The target was a nucleotidyltransferase family protein from Pseudomonadota.

Target sequence: MVKPDFPMLLQPGVQKLSMADLHALAVAPFTSQRRQDLFQLFTNWQNAIRQAGVSGALWVDGSYLTEKPDPGDIDCVLWQPQWTRNTPMTPADQQQIASLMDHNGVKAVYHLDLYVERVVDFHRQAYWSGVLGFSHDRTTAKGFAEITL

Starting minibinder: MLTEEEARAYMAGFRYALHLLERGRSISALEPFNFPEFSPEEKRETRRILEEMLRYYQRALREARRRSQ

Folding the sequences together gives this model.
Amino acid sequence: MVKPDFPMLLQPGVQKLSMADLHALAVAPFTSQRRQDLFQLFTNWQNAIRQAGVSGALWVDGSYLTEKPDPGDIDCVLWQPQWTRNTPMTPADQQQIASLMDHNGVKAVYHLDLYVERVVDFHRQAYWSGVLGFSHDRTTAKGFAEITL
Amino acid sequence: MLTEEEARAYMAGFRYALHLLERGRSISALEPFNFPEFSPEEKRETRRILEEMLRYYQRALREARRRSQ
């Protein structure tokens, strides 16, 4: 059974976007306060985890990248998080980072449906390409975004 | 033990990777799916690996479907 779909905002495949590109695509064309709120929460999360000393790559998808008027969250995969500072991570740093990567906590606070992949390998990249790059029944290719953290 | 939904996602991803390898395109700049940088030998070995993985997940899908009967 095919769920009702909204038109996709991106061409099939991975599309490299800045946050400004994402705003122009998923926020500015809509009159949705929800989309504005989700964008701010996503920005807040990125700033928090970047300031905690983490870099990586983000794959972004879900109804947020469709014409759905009021999506409920943003779907996101964080690939290969890396420590950005020259000093060793302290226990306090580790605890802060763990909270910013905790699926349930991040979903509750930032409305971000976050999954973390520490290693990029064939299996995991294929899995997420299949989940994010196709319709729910996996028959129709769709676009999703890659953003540098 | 994979669910049917998981097996379908893996299969879709590996089919897409094979498609991109044949076209000399990449899904992402993330390794290992950055195919335009591969030598001819790397492309042949990558094709063999991707085809093996696709067969593995096709079997996983069939097994998941049997479990749901």

However plausible they look, all structures and binding effects here were computed, not measured.

## Mutant 1: p.Glu31Leu

Glu31, in the binder's loop, only grazed the target's Val120 and Gln125. With leucine there, predicted binding was stronger, and this mutant became the current lead. Leu31 packed against both residues and reached target Trp59 and Trp79, while binder Leu30 moved off those tryptophans toward target Lys16 and Glu146. This largely nonpolar patch probably suited leucine better than a carboxylate.

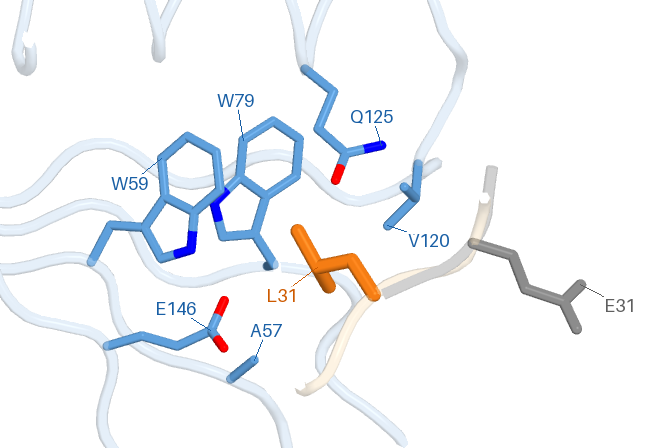
p.Glu31Leu, with the old side chain in gray, the new one in orange, and target residues including Trp59, Trp79, Val120 and Gln125 in blue. Only one of the repeated predictions is pictured each time, with dashes for its possible hydrogen bonds; the text follows the consensus of the predictions, so the two can differ.

## Mutant 2: p.Leu31Gln

Glutamine replaced the leucine lying against target Trp59, Trp79, Val120 and Gln125. Predicted binding was about the same, and the lead kept Leu31. Gln31 made little contact, but binder Leu30 returned to the tryptophans, which may have compensated.

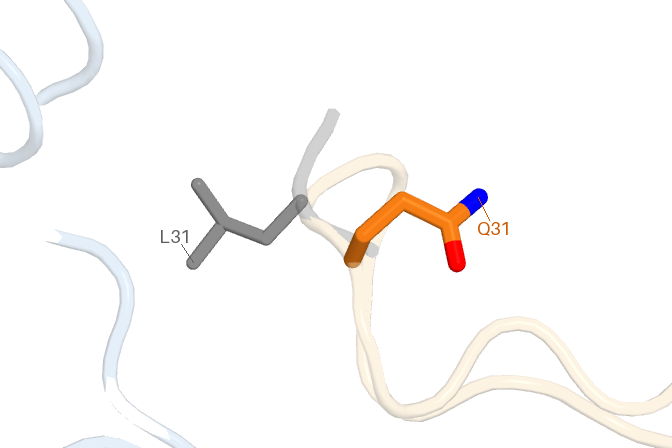
The site of p.Leu31Gln, with no target residue near enough to draw.

## Mutant 3: p.Ser28His

Ser28 in the binder's loop hydrogen-bonded to target Glu146. Histidine here was expected to hurt and was not kept. His28 rested on target Val14 instead, and binder Leu30 lost its backbone hydrogen bond to Glu146 while Leu31 left target Trp59. The bulky ring seemed to unsettle its neighbors.

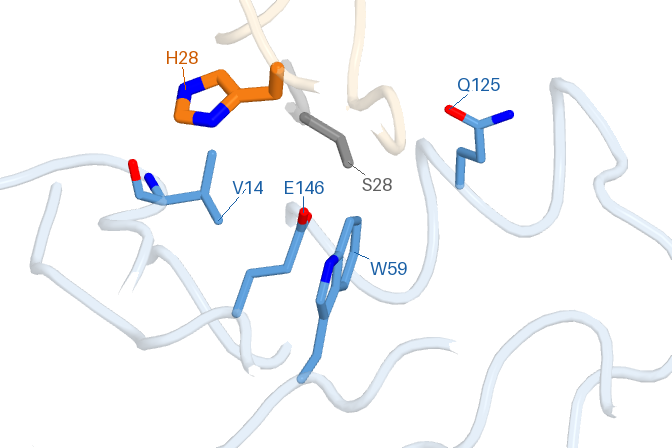
p.Ser28His beside target Val14, Trp59, Gln125 and Glu146.

## Mutant 4: p.Ser28His + p.Leu30Tyr

The same histidine came with a replacement of Leu30, which touched target Lys16, Ala57, Glu146 and Thr148. Predicted binding was weaker than for the current lead. His28 did hydrogen-bond to Glu146 this time, but Tyr30 packed only against Ala57, and the backbone bonds from binder positions 29 and 30 to Glu146 were gone. A poorly seated loop was the likely cause, though each replacement's share was unclear.

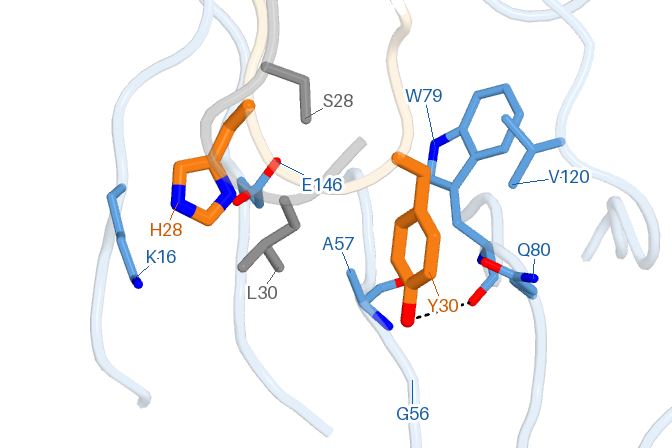
p.Ser28His + p.Leu30Tyr among target residues including Lys16, Ala57, Trp79 and Glu146.

## Mutant 5: p.Ala29Glu

Binder Ala29 touched target Lys16 and bonded to target Glu146 through its backbone. Glutamate left predicted binding essentially unchanged and was not adopted. Glu29 made the same contacts, with no salt bridge to Lys16, suggesting that the backbone mattered more here than the side chain.

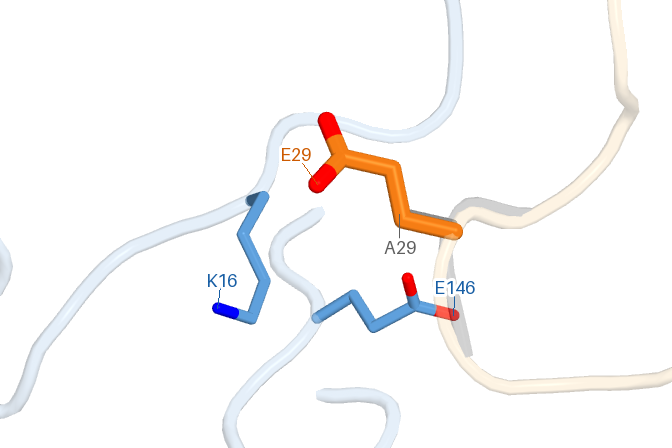
p.Ala29Glu next to target Lys16 and Glu146.

## Mutant 6: p.Glu6Met

Glu6, on the binder's first helix, leaned on target Tyr127. Methionine was expected neither to help nor to hurt, so the lead stood. Met6 met the same ring, presumably because either side chain could offer it an aliphatic stretch.

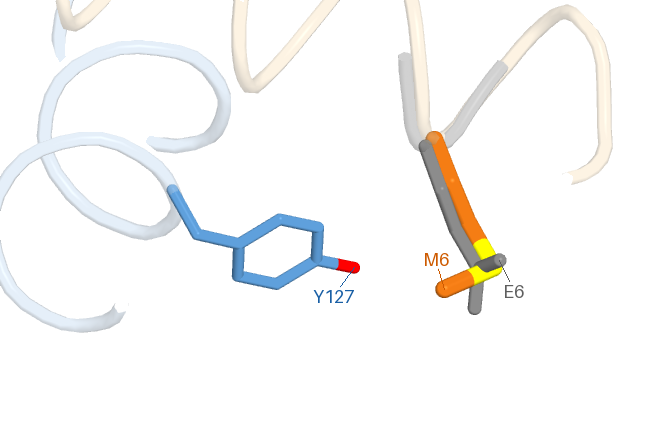
p.Glu6Met with target Tyr127.

## Mutant 7: p.Arg8Asp + p.Phe33Lys

Arg8 on the first helix skimmed target Asp137 and Arg138, while Phe33 in the loop packed against target Phe122 and Gln125. Predicted binding was far weaker, and the pair was dropped. Asp8 only brushed Arg138, Lys33 found no lasting contact, and binder Ser28 and Ala29 lost their bonds to target Glu146. Trading an aromatic ring for a charge beside Phe122 was a plausible cause, but neither replacement was tried alone.

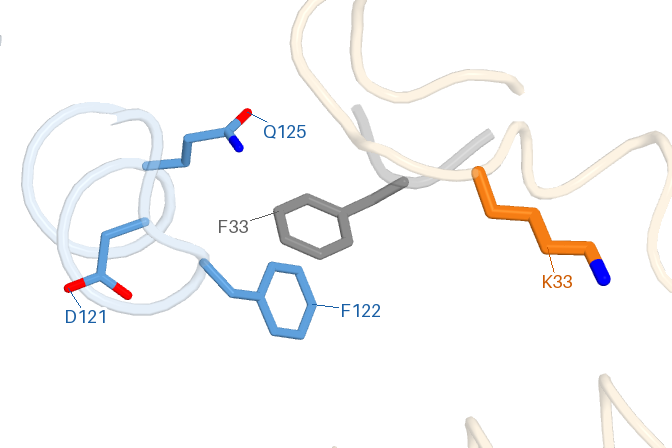
p.Phe33Lys near target Asp121, Phe122 and Gln125.

## Mutant 8: p.Ser28Lys + p.Ile49Val

Ser28 bonded to target Glu146, and Ile49, on the binder's second helix, scarcely reached target Phe122. The pair made no appreciable difference to predicted binding and was not carried forward. The binder shifted its pose, leaving Lys28 without a steady partner and Val49 still at the edge of Phe122. The serine's hydrogen bond was apparently dispensable in this arrangement.

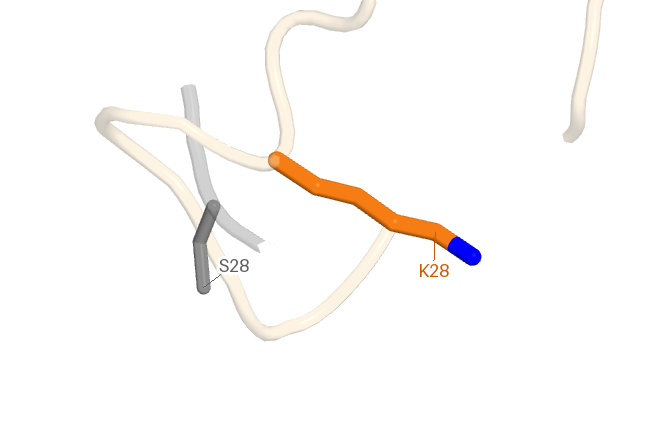
The site of p.Ser28Lys, with no target residue within drawing distance.

## Mutant 9: p.Leu50Lys

Leu50 on the second helix sat against target Phe122. Lysine was expected to hurt badly, so the lead kept leucine. The mutant could not be placed on the target with confidence, leaving its contacts unknown. Forcing a charge into a hydrophobic contact was the likely problem.

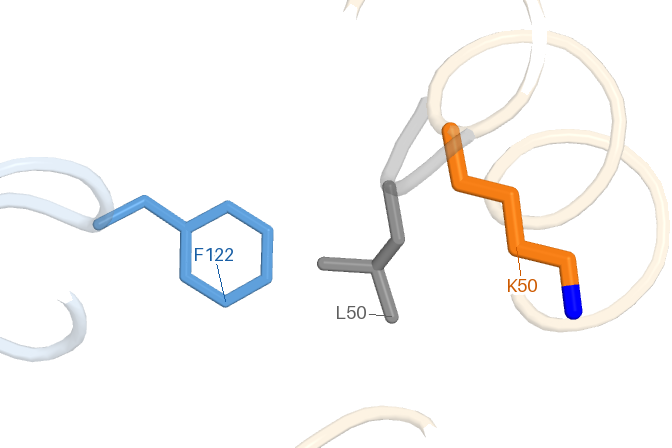
p.Leu50Lys laid onto the lead's pose, beside target Phe122.

## Mutant 10: p.Ala9Leu

Ala9 on the first helix touched target Tyr127. With leucine, predicted binding stayed level, and the lead was unchanged. Leu9 also reached target Val131, and binder Ala12 and Tyr16 gained contacts, but binder Phe14, Ile27 and Ala29 lost some. The gains and losses may have cancelled.

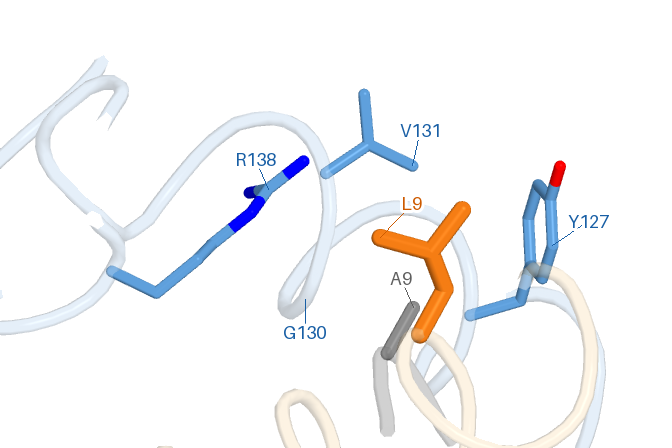
p.Ala9Leu with target Tyr127, Gly130, Val131 and Arg138.

## Mutant 11: p.Tyr57Leu

Tyr57 on the second helix both packed against and hydrogen-bonded to target His123. The replacement weakened predicted binding and was discarded. Leu57 had no stable contact with the target, probably because it lacked tyrosine's reach and hydroxyl group.

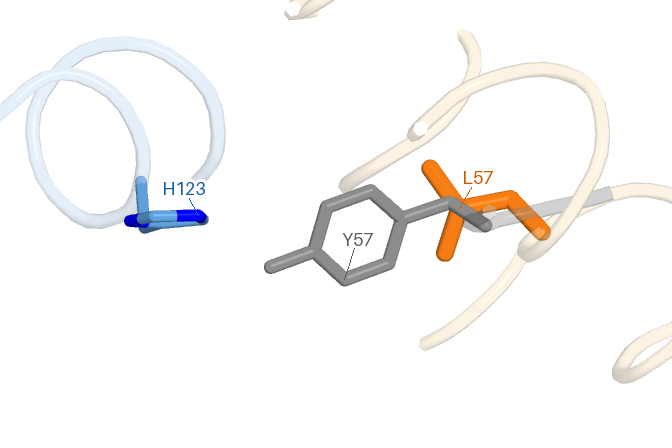
p.Tyr57Leu beside target His123.

## Mutant 12: p.Ile49Tyr + p.Met53Ala

On the second helix, Ile49 lay at the fringe of target Phe122, and Met53, a turn away, rested on target His123. Together the replacements were expected to help, and the mutant became the current lead. Tyr49 packed against Phe122 and hydrogen-bonded to His123, Ala53 hardly met His123, and binder Thr46 gained contact with Phe122. Alanine may have made room for the tyrosine, but their contributions could not be separated.

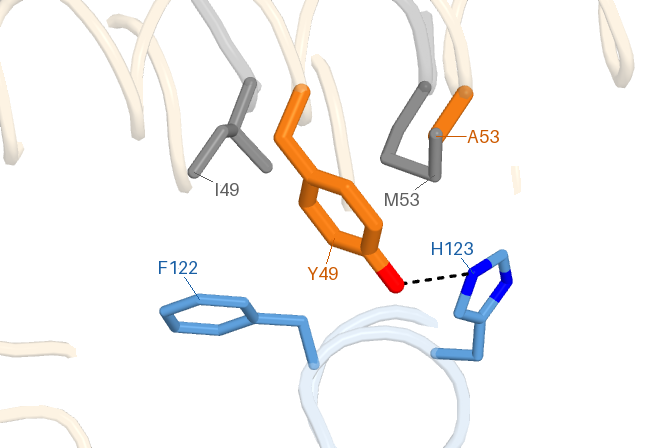
p.Ile49Tyr + p.Met53Ala with target Phe122 and His123.

## Mutant 13: p.Ala12Leu + p.Ser28Ala

Ala12 on the first helix fitted against target Phe134 and Arg138, and Ser28 still bonded to target Glu146. Predicted binding came out much weaker, so neither replacement was kept. Leu12 retained only Phe134, binder positions 28 and 29 lost their bonds to Glu146, and binder Arg8 came close to target Arg138. Charge repulsion and a loosened loop could both have contributed.

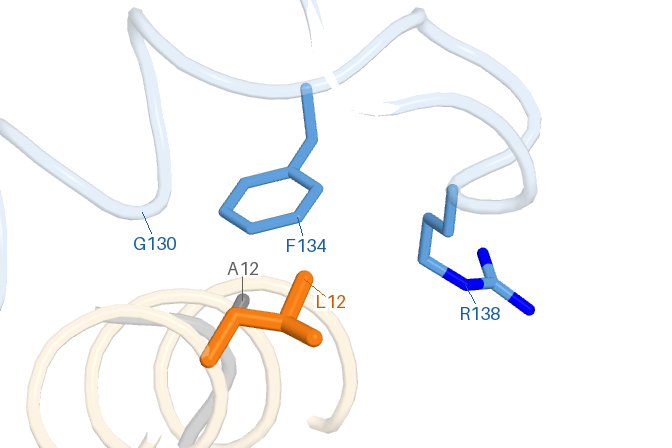
p.Ala12Leu near target Gly130, Phe134 and Arg138.

## Mutant 14: p.Ala17Leu

Ala17 on the first helix had no consistent contact with the target. Leucine gave stronger predicted binding and joined the current lead. Leu17 reached target Ala126, although binder Ile27 left target Trp59. The longer nonpolar side chain probably filled a gap that alanine had left open.

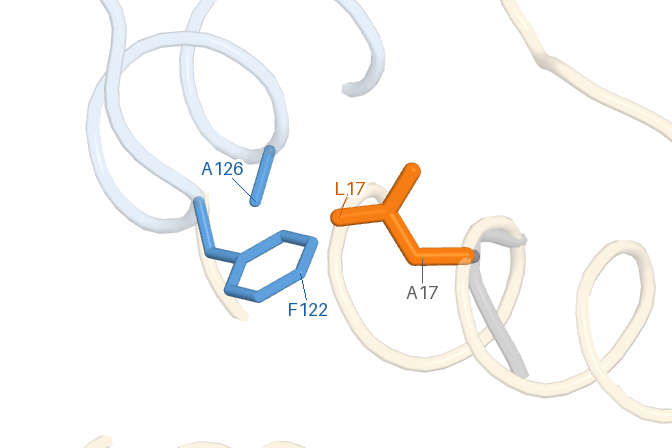
p.Ala17Leu with target Phe122 and Ala126.

## Mutant 15: p.Tyr57Leu

This replacement recurred in the updated lead, where Tyr57 still packed against and bonded to target His123. It was again expected to hurt, and tyrosine stayed. Leu57 lost hold of the histidine, so binder Tyr49 had apparently not made Tyr57 redundant.

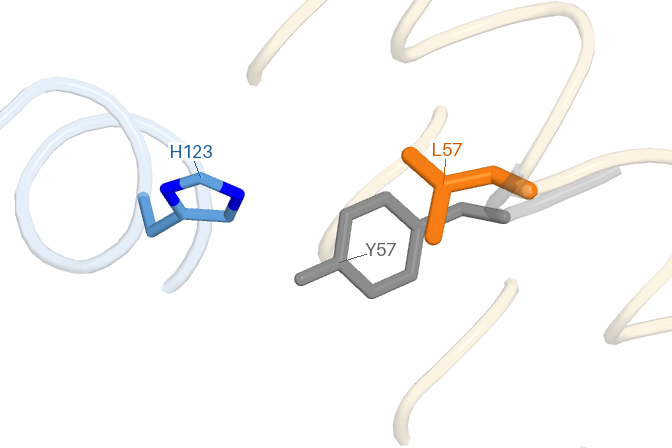
p.Tyr57Leu in the updated lead, with target His123.

## Mutant 16: p.Glu6Gln + p.Tyr57Glu

By now binder Glu6 only grazed target Tyr127, while Tyr57 held target His123. The double mutant had weaker predicted binding and was set aside. Gln6 packed against Tyr127, but Glu57 lost the hydrogen bond and hardly touched His123. Given the earlier results at both positions, losing the tyrosine was the likelier cause.

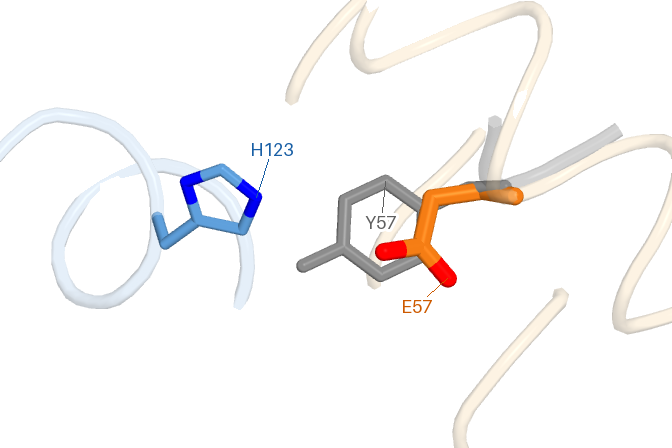
p.Tyr57Glu next to target His123.

## Mutant 17: p.Leu17Met + p.Thr46Trp

Binder Leu17 contacted target Ala126, and Thr46 on the second helix contacted target Phe122. This combination was expected to hurt, and the lead stood. Met17 spread across target Phe122, Gln125 and Ala126, and Trp46 stayed on Phe122. However, binder Pro32 and Phe33 lost contacts with Gln125, and binder Tyr49 stopped packing against target His123. The added bulk may have crowded an already filled site.

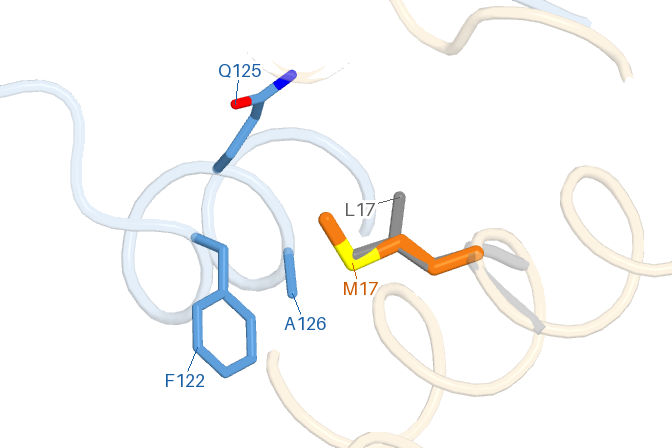
p.Leu17Met with target Phe122, Gln125 and Ala126.

## Mutant 18: p.Ala29Ser

Binder Ala29 held target Glu146 through its backbone. Predicted binding with serine was comparable, so alanine remained. Ser29 added a side-chain hydrogen bond to Glu146, but binder Leu30 lost its backbone bond to that residue and Leu31 left target Gln125, perhaps offsetting the gain.

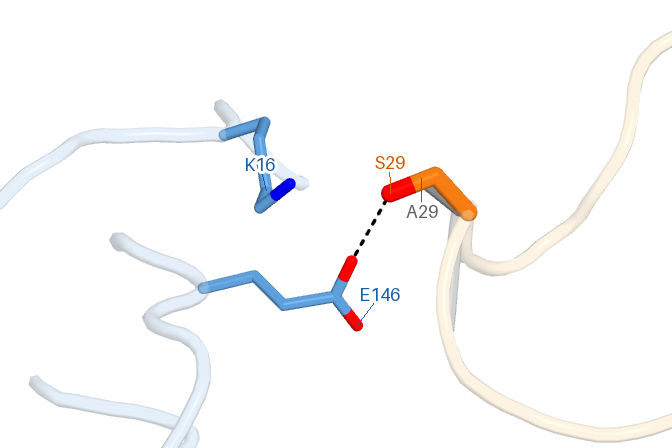
p.Ala29Ser beside target Lys16 and Glu146.

## Mutant 19: p.Ile27Gly + p.Glu51Arg

Ile27 in the loop lay against target Gln125, whereas Glu51 on the second helix had no regular partner on the target. Predicted binding was weaker, and the pair was not kept. Gly27 only skimmed target Lys16, and Arg51 found no partner either. Binder Tyr16 gained contacts, but Leu30 left target Lys16 and Thr148, and Leu31 left target Trp79. Glycine may have made the loop too flexible, though an effect of the charge reversal could not be excluded.

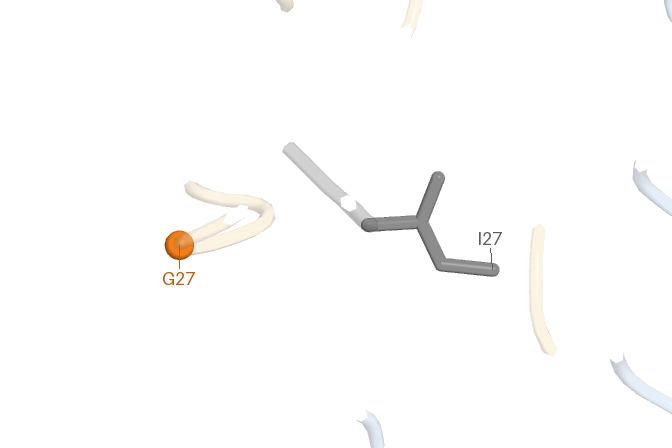
The site of p.Ile27Gly, with no target residue close enough to show.

## The best design and what the target favored

The best design was mutant 14, carrying p.Ala17Leu + p.Glu31Leu + p.Ile49Tyr + p.Met53Ala. Its predicted binding was far stronger than that of the starting design, and its interface was modelled with confidence.

Final sequence: MLTEEEARAYMAGFRYLLHLLERGRSISALLPFNFPEFSPEEKRETRRYLEEALRYYQRALREARRRSQ

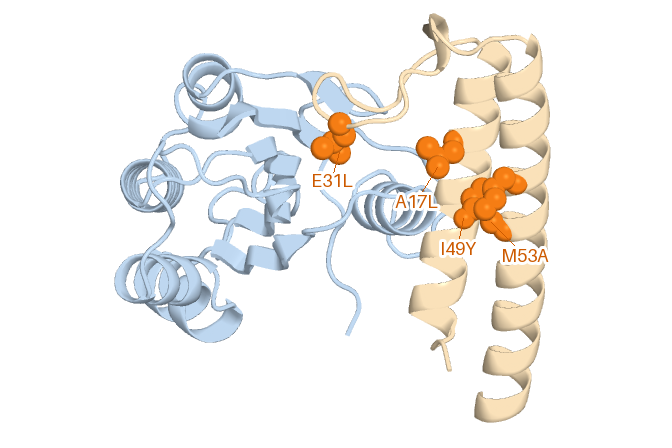
The final complex, with the target in pale blue, the binder in pale orange, and side chains that differ from the start as orange spheres.

The predictions favored a nonpolar, partly aromatic surface around target Phe122, His123 and Ala126. Binder Phe14, Leu17, Phe33, Phe35 and Leu50 supplied much of it, while Tyr49 (alongside a small Ala53) and Tyr57 combined ring packing with hydrogen bonds to His123. Along the binder's first helix, Ala9 and Tyr10 covered target Tyr127, Ala12 and Tyr16 met target Phe134, and Glu5 formed a salt bridge with target Arg138. Several of these positions were never varied, so their roles rested on the modelled contacts alone.

In the binder's loop, the predictions favored leucine over glutamate at position 31, facing target Trp59 and Trp79, although glutamine was tolerated. They also favored keeping Ile27, Ser28 and Leu30, with the loop backbone bonded to target Glu146. Binder positions 6, 9 and 29 accepted the single replacements tried without any predicted gain.

The clearest things to avoid in the binder were lysine at position 50, histidine at 28 and the loss of Tyr57. Paired replacements also cast suspicion on a charge at 33, glycine at 27 and extra bulk at 12, 30 or 46. A new contact was often of no predicted benefit when neighboring residues lost theirs.